Client: My target is a DUF1934 domain-containing protein from Dolosicoccus paucivorans: MKKDHLKIKTKQTIHYFNPTGYELHEEKVDATLIQLKTYTLLRYTNSKEQQISLKWYPNQNEIELKQPNGSFIFRPREITQTTYATPAGVWLLDVETQVVKWQNDDKRVHLTVNYTLSLHGEKLGKYEFTLQYEQ

The starting design is an 80-residue minibinder: MKFDLKEASDEQKEAAREVLRLIVNYMLFPPDPSKGLPEEIKNIFKKAGLSDKTIEKMEKMPDDEFFFYAVEIFLEILKK

Backbone model:
């Protein structure tokens, strides 16, 4: 097990079918990087004080993103389901993942996830999550 | 509510989809505002058949309660 502390940069982009969507935010935060045999784990606290856990499974080309309100599993060209908790109730989100791309060039890691969300068959938008850091 | 969900028009369904998208995205990926609902969202609520009085009442709810019930209402419109 190898454990490092580093800065990461994350970006979440939303594309509505109308041309003006939210670009949520770019964040630079301190993270713990833990490298294990079957996955790489990043743990960090975002600007909203939520503790986030991201796992990269290289053999499956799969990302698990754990948030306090729900966990997203990104499997390329598959639909997964996320139970998303709000204080007033629960949504069941369908997550359709188009791309999971983990690029490592000795100095930099760059993760890109492209996906869509649906709630009860209604498409909510197209989304891009990126995460990058230097080792 | 003022409308019968079994008889929602195509226009009301389109408005409900727009509101659903905006509200769920706002909840999942909140922007940087401490403001009330944007005017565009209020106009979409009116197209979906919600009265100005109902919209005003919903704006006074705590945000998490308002957004959850708004999504549930518009999902019911879309199921019919």
């Amino acid at each position: 097990m190898k454990k490092d502390h580093l800065k990461i940069k994350t970006k979440q982009t939303i594309h509505y079918f109308n041309p003006t969507g939210y670009e949520l935010h770019e964040e630079k935060v301190d993270a713990t990087l833990i490298q294990l045999k079957t996955y790489t784990l990043l743990r960090y606290t975002n600007s909203k004080e939520q503790q986030i856990s991201l796992k990269w499974y290289p053999n499956q080309n799969e990302i698990e993103l754990k948030q306090p309100n729900g966990s997203f599993i990104f499997r390329p060209r598959e639909i997964t389901q996320t139970t998303y908790a709000t204080p007033a109730g629960v949504w069941l989100l369908d997550v359709e993942t188009q791309v999971v791309k983990w690029q490592n060039d000795d100095k930099r890691v760059h993760l890109t996830v492209n996906y869509t969300l649906s709630l009860h068959g209604e498409k909510l938008g197209k989304y891009e999550f990126t995460l990058q850091y230097e080792q | 509510m003022k409308f019968d969900l079994k008889e929602a028009s195509d226009e009301q369904k389109e408005a409900a989809r727009e509101v659903l998208r905006l509200i769920v995205n706002y909840m999942l990926f909140p922007p940087d505002p401490s403001k009330g609902l944007p005017e565009e969202i209020k106009n979409i609520f009116k197209k979906a058949g919600l009265s100005d009085k109902t919209i005003e009442k919903m704006e006074k709810m705590p945000d998490d309660e308002f957004f959850f019930y708004a999504v549930e209402i518009f999902l019911e419109i879309l199921k019919k």

Where does it sit?

Consultant: Mostly across the target's strands. Binder helix 1 meets target residues including Ile14, Tyr84, Trp91, Leu124 and Tyr127, while helix 4 covers the target's Pro87 to Trp91, Leu119 and His120. All structures and outcomes here are computed rather than measured. Each edit is made to the baseline, the best binder so far.

Client: Is leucine 75 to glutamine bad news for binding?

Consultant: Yes, predicted binding suffers. Leu75, on helix 4, rests against target Leu119 and His120, whereas glutamine finds no lasting partner. A polar amide probably suits this greasy patch poorly.

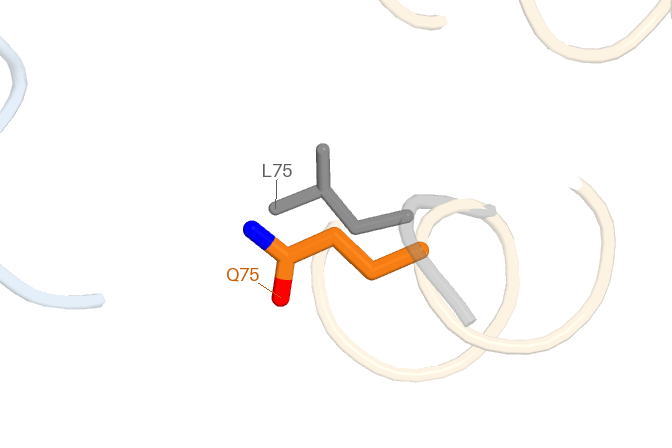
Leucine 75 (gray) to glutamine (orange), with the old binder overlaid on the new pose and no target residue (otherwise blue) near enough to draw. In every panel, a dashed line is a polar contact in that particular model; the text follows the consensus of the predictions, so the two can differ.

Client: Can phenylalanine 29 to methionine be considered beneficial?

Consultant: No, it is predicted to be detrimental. Phe29, on helix 1, meets target Gln12, Ile14 and Tyr127; with methionine, the binder cannot be placed reliably. A flexible chain may be a poor substitute for the flat ring.

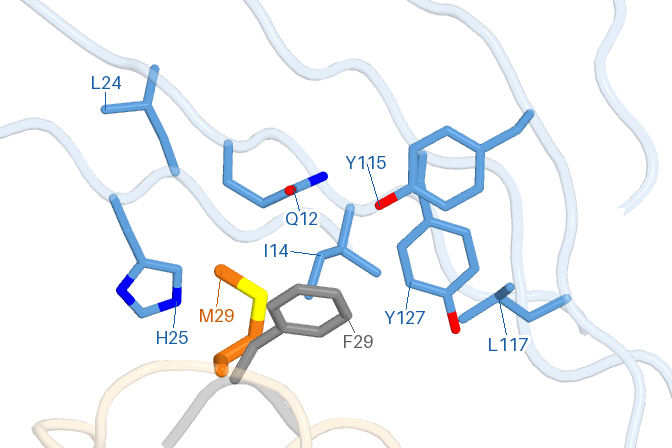
Phenylalanine 29 to methionine, near target Gln12, Ile14 and Tyr127.

Client: Would leucine 28 to aspartate tighten or loosen the grip?

Consultant: Loosen it greatly, the predictions say. Leu28, on helix 1, nestles against target Tyr84 and Leu93, and aspartate leaves the pose uncertain. Burying a charge there is probably costly.

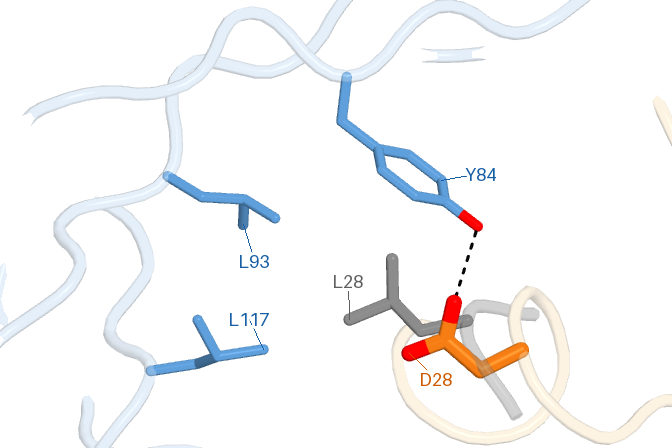
Leucine 28 to aspartate, near target Tyr84, Leu93 and Leu117.

Client: Is phenylalanine 68 to isoleucine bad news?

Consultant: No, the predicted news is neutral. Phe68, on helix 4, spans target Ala88 to Trp91, while isoleucine touches target Pro87 instead. Helix 1 contacts also shift, perhaps compensating. The baseline keeps phenylalanine.

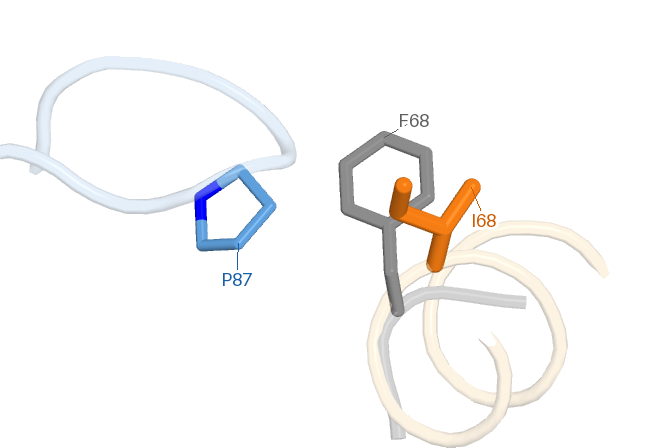
Phenylalanine 68 to isoleucine beside target Pro87, with the old binder overlaid on the new pose.

Client: Does leucine 20 to lysine benefit engagement of the target?

Consultant: No, it harms modelled engagement. Leu20, on helix 1, lies against target Glu122 and Leu124. Lysine might seem a partner for that glutamate, but no dependable pose emerges, suggesting that leucine's nonpolar shape fits better.

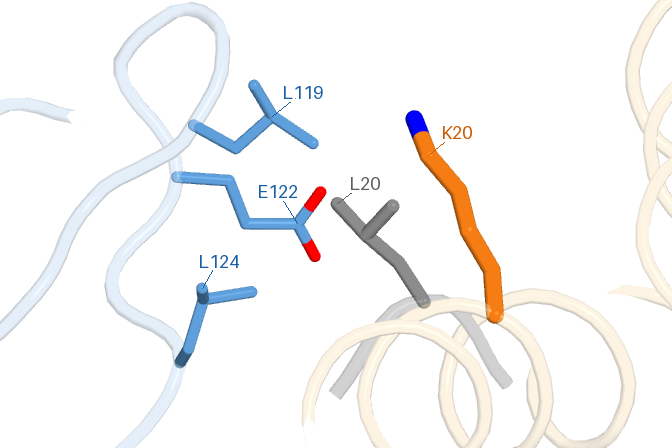
Leucine 20 to lysine, near target Leu119, Glu122 and Leu124.

Client: Would aspartate 64 to glutamate tighten or loosen the hold?

Consultant: Tighten it, by prediction, so Glu64 joins the baseline. Both residues touch target Pro87 from helix 4, and binder Leu20 loses its packing against target Glu122 and Leu124. These contacts do not explain the gain.

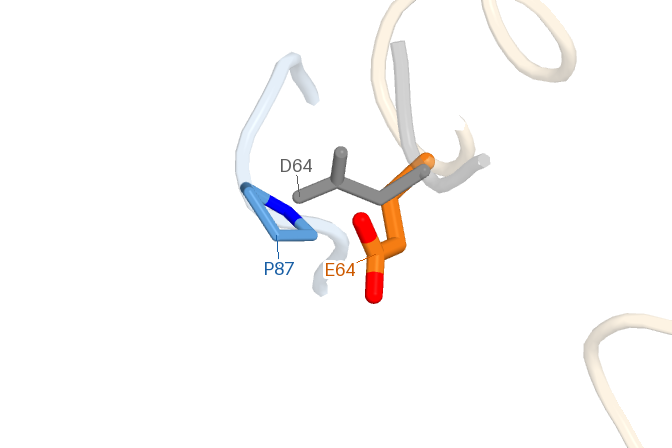
Aspartate 64 to glutamate, beside target Pro87.

Client: Is proline 31 to leucine bad news for binding?

Consultant: No, very good news: predicted binding rises sharply, and the baseline takes Leu31. The loop proline only grazes target His25, whereas leucine reaches target Ile14 and Glu23. Binder Pro30 now meets target His25, and hydrogen bonds link the binder's Met27 backbone to target Tyr84 and binder Glu72 to target Trp91. A larger side chain and freer backbone may let the whole interface settle.

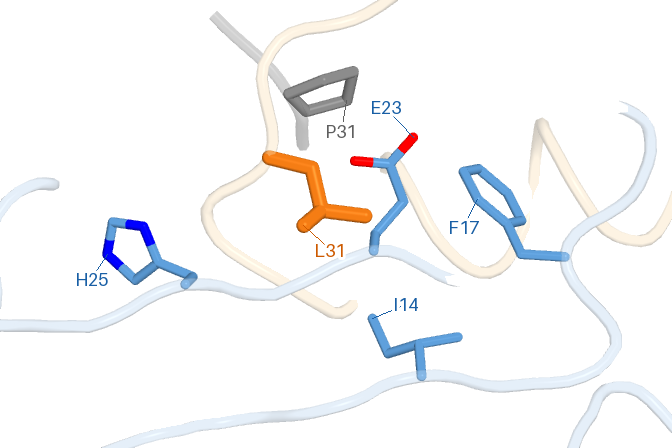
Proline 31 to leucine, near target Ile14, Glu23 and His25.

Client: Can asparagine 25 to tyrosine be regarded as beneficial?

Consultant: No, it is computed to be severely detrimental. Asn25, on helix 1, hydrogen-bonds to the target's Tyr127 and Leu124 backbone. Tyrosine yields no trustworthy pose, probably because its bulky ring cannot reproduce the small amide's bonds.

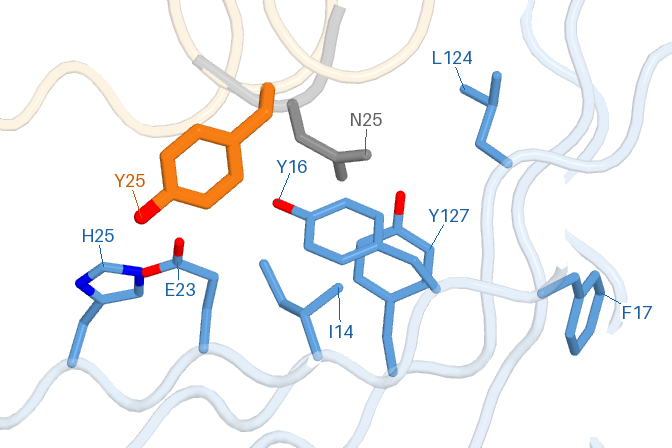
Asparagine 25 to tyrosine, near target Tyr16, Leu124 and Tyr127.

Client: Does leucine 20 to phenylalanine tighten or loosen the grip?

Consultant: It loosens the predicted grip. Leu20 now only brushes target Leu124, while phenylalanine presses against target Leu119, Glu122 and Leu124. However, the hydrogen bonds to target Tyr84 and Trp91 disappear. The added bulk may shift the binder, so local contact comes at a cost elsewhere.

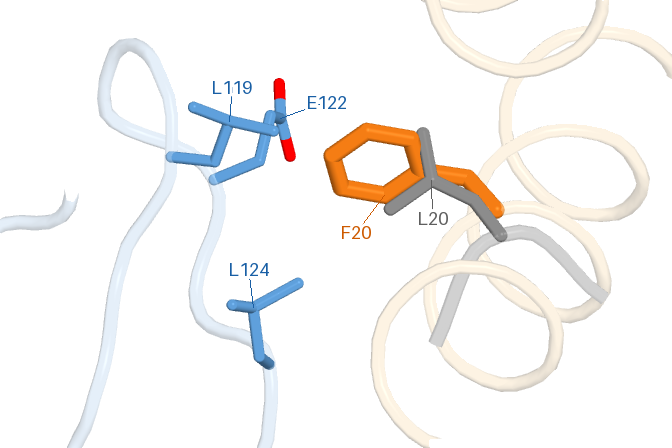
Leucine 20 to phenylalanine, near target Leu119, Glu122 and Leu124.

Client: Does asparagine 25 to leucine spell trouble?

Consultant: Yes, predicted binding suffers badly, and the pose becomes unclear. Leucine is close to asparagine in size, but its side chain cannot hydrogen-bond to target Leu124 or Tyr127. Together with the tyrosine trial, this suggests that the amide itself matters.

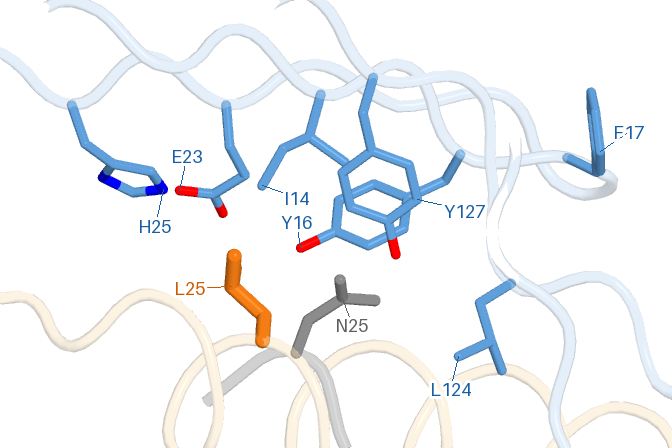
Asparagine 25 to leucine, near target Tyr16, Leu124 and Tyr127.

Client: Is methionine 27 to phenylalanine beneficial?

Consultant: No, it is predicted to be inconsequential, so Met27 stays. Either helix 1 residue lies against target Thr86 and Trp91. The hydrogen bond to target Tyr84 also persists, as it uses the binder's backbone.

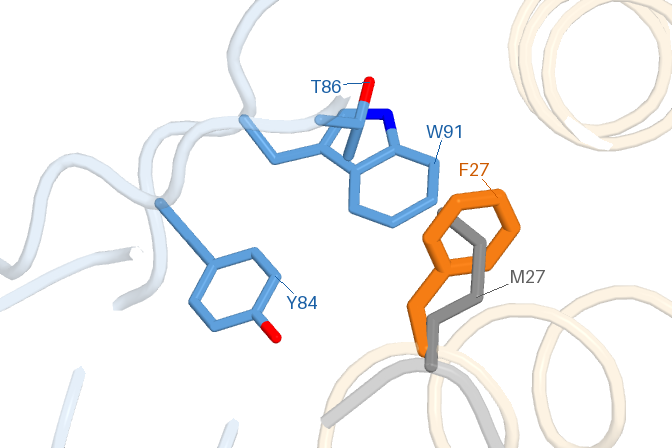
Methionine 27 to phenylalanine, near target Tyr84, Thr86 and Trp91.

Client: Would valine 24 to methionine tighten or loosen the hold?

Consultant: It is expected to loosen it drastically. Val24, on helix 1, tucks against target Trp91 and Leu124, and with methionine no convincing placement appears. Both are hydrophobic, so the likely problem is room for the longer chain.

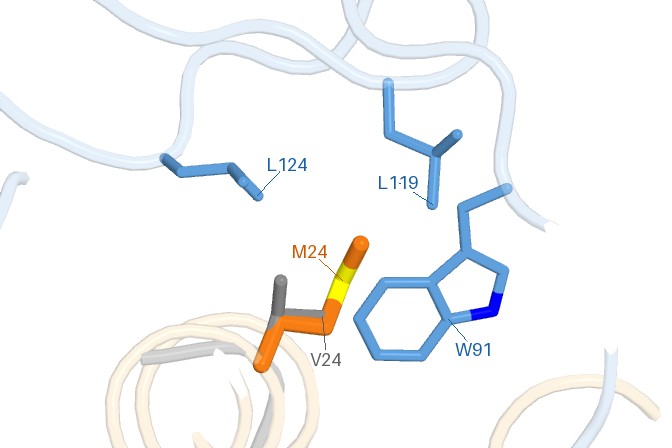
Valine 24 to methionine, near target Trp91, Leu119 and Leu124.

Client: Is glutamate 72 to arginine bad news?

Consultant: Yes, computed binding falls. Glu72, on helix 4, accepts a hydrogen bond from target Trp91. Arginine keeps no stable target contact, and binder Phe68 loses touch with target Thr86. The tryptophan's ring NH presumably wants an acceptor, which arginine's side chain lacks.

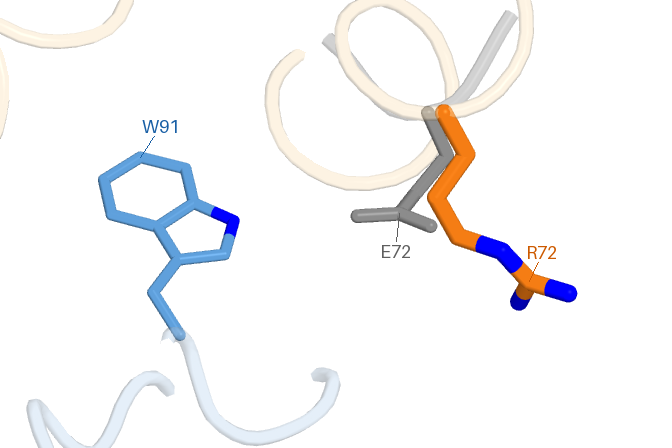
Glutamate 72 to arginine, beside target Trp91.

Client: Can proline 30 to leucine be counted as beneficial?

Consultant: Yes, the prediction shows a benefit, and Leu30 enters the baseline. The loop proline touches target His25 and Lys48. Leucine meets target Lys48 and Gln50 and makes a backbone hydrogen bond to that lysine, while binder Leu31 picks up target His25. Removing proline's ring may free the loop to fit more closely.

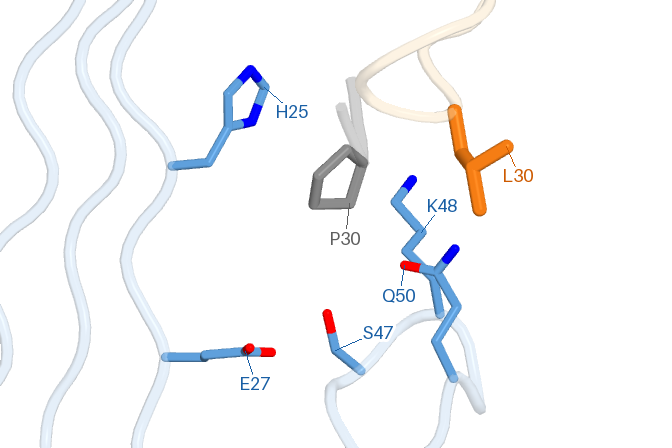
Proline 30 to leucine, near target His25, Lys48 and Gln50.

Client: Would arginine 21 to glutamine tighten or loosen the grip?

Consultant: Likely neither, as modelled, so Arg21 stays. Both helix 1 residues lean on target Phe17 and Leu124. The hydrogen bond moves from the backbone of target Lys123 to that of Phe17, apparently an even trade.

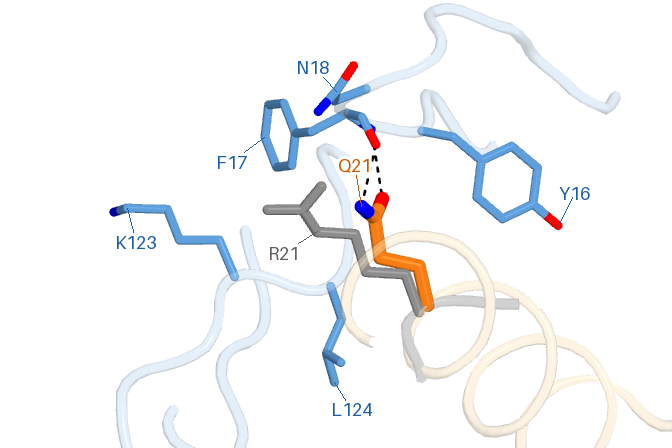
Arginine 21 to glutamine, near target Phe17, Lys123 and Leu124.

Client: Is tyrosine 69 to phenylalanine bad news for binding?

Consultant: No, predicted binding is about unchanged, and the baseline keeps Tyr69. This helix 4 tyrosine skims target Ala88, and phenylalanine makes fuller contact. Neither that contact nor the hydroxyl seems decisive.

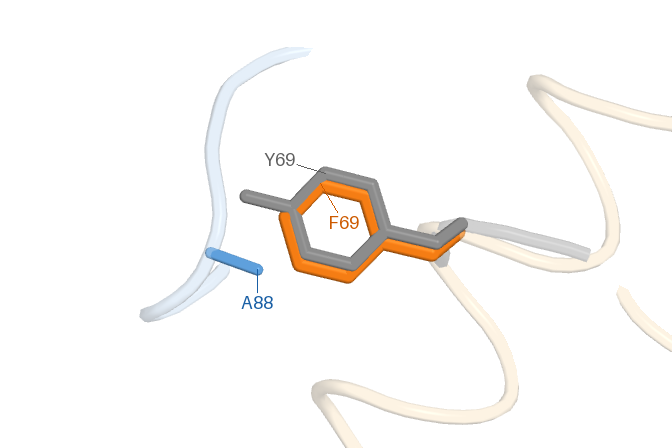
Tyrosine 69 to phenylalanine, beside target Ala88.

Client: Which design is best overall?

Consultant: The one carrying aspartate 64 to glutamate, proline 31 to leucine and proline 30 to leucine. Its interface is confidently modelled, and its predicted binding is far better than the starting design's: MKFDLKEASDEQKEAAREVLRLIVNYMLFLLDPSKGLPEEIKNIFKKAGLSDKTIEKMEKMPDEEFFFYAVEIFLEILKK

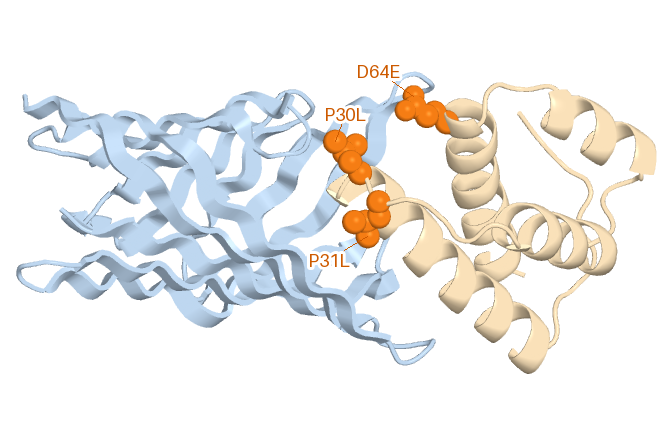
The final complex, with the target pale blue, the binder pale orange and the changed side chains as orange spheres.

Client: So what does this target want from a binder?

Consultant: On binder helix 1, the predictions favor closely fitted hydrophobic residues around a polar anchor: compact Val24, aliphatic Leu28 and aromatic Phe29, with Asn25 bonding to target Leu124 and Tyr127. In the following loop, they prefer leucine to proline at 30 and 31. On helix 4, they favor glutamate at 64, an acceptor at 72 for target Trp91, and leucine at 75. Binder positions 21, 27, 68 and 69 tolerate the substitutes tried.

They argue against charge at 28, a polar amide at 75, arginine at 72, lysine or phenylalanine at 20, a longer chain at 24, and giving up the ring at 29 or the amide at 25.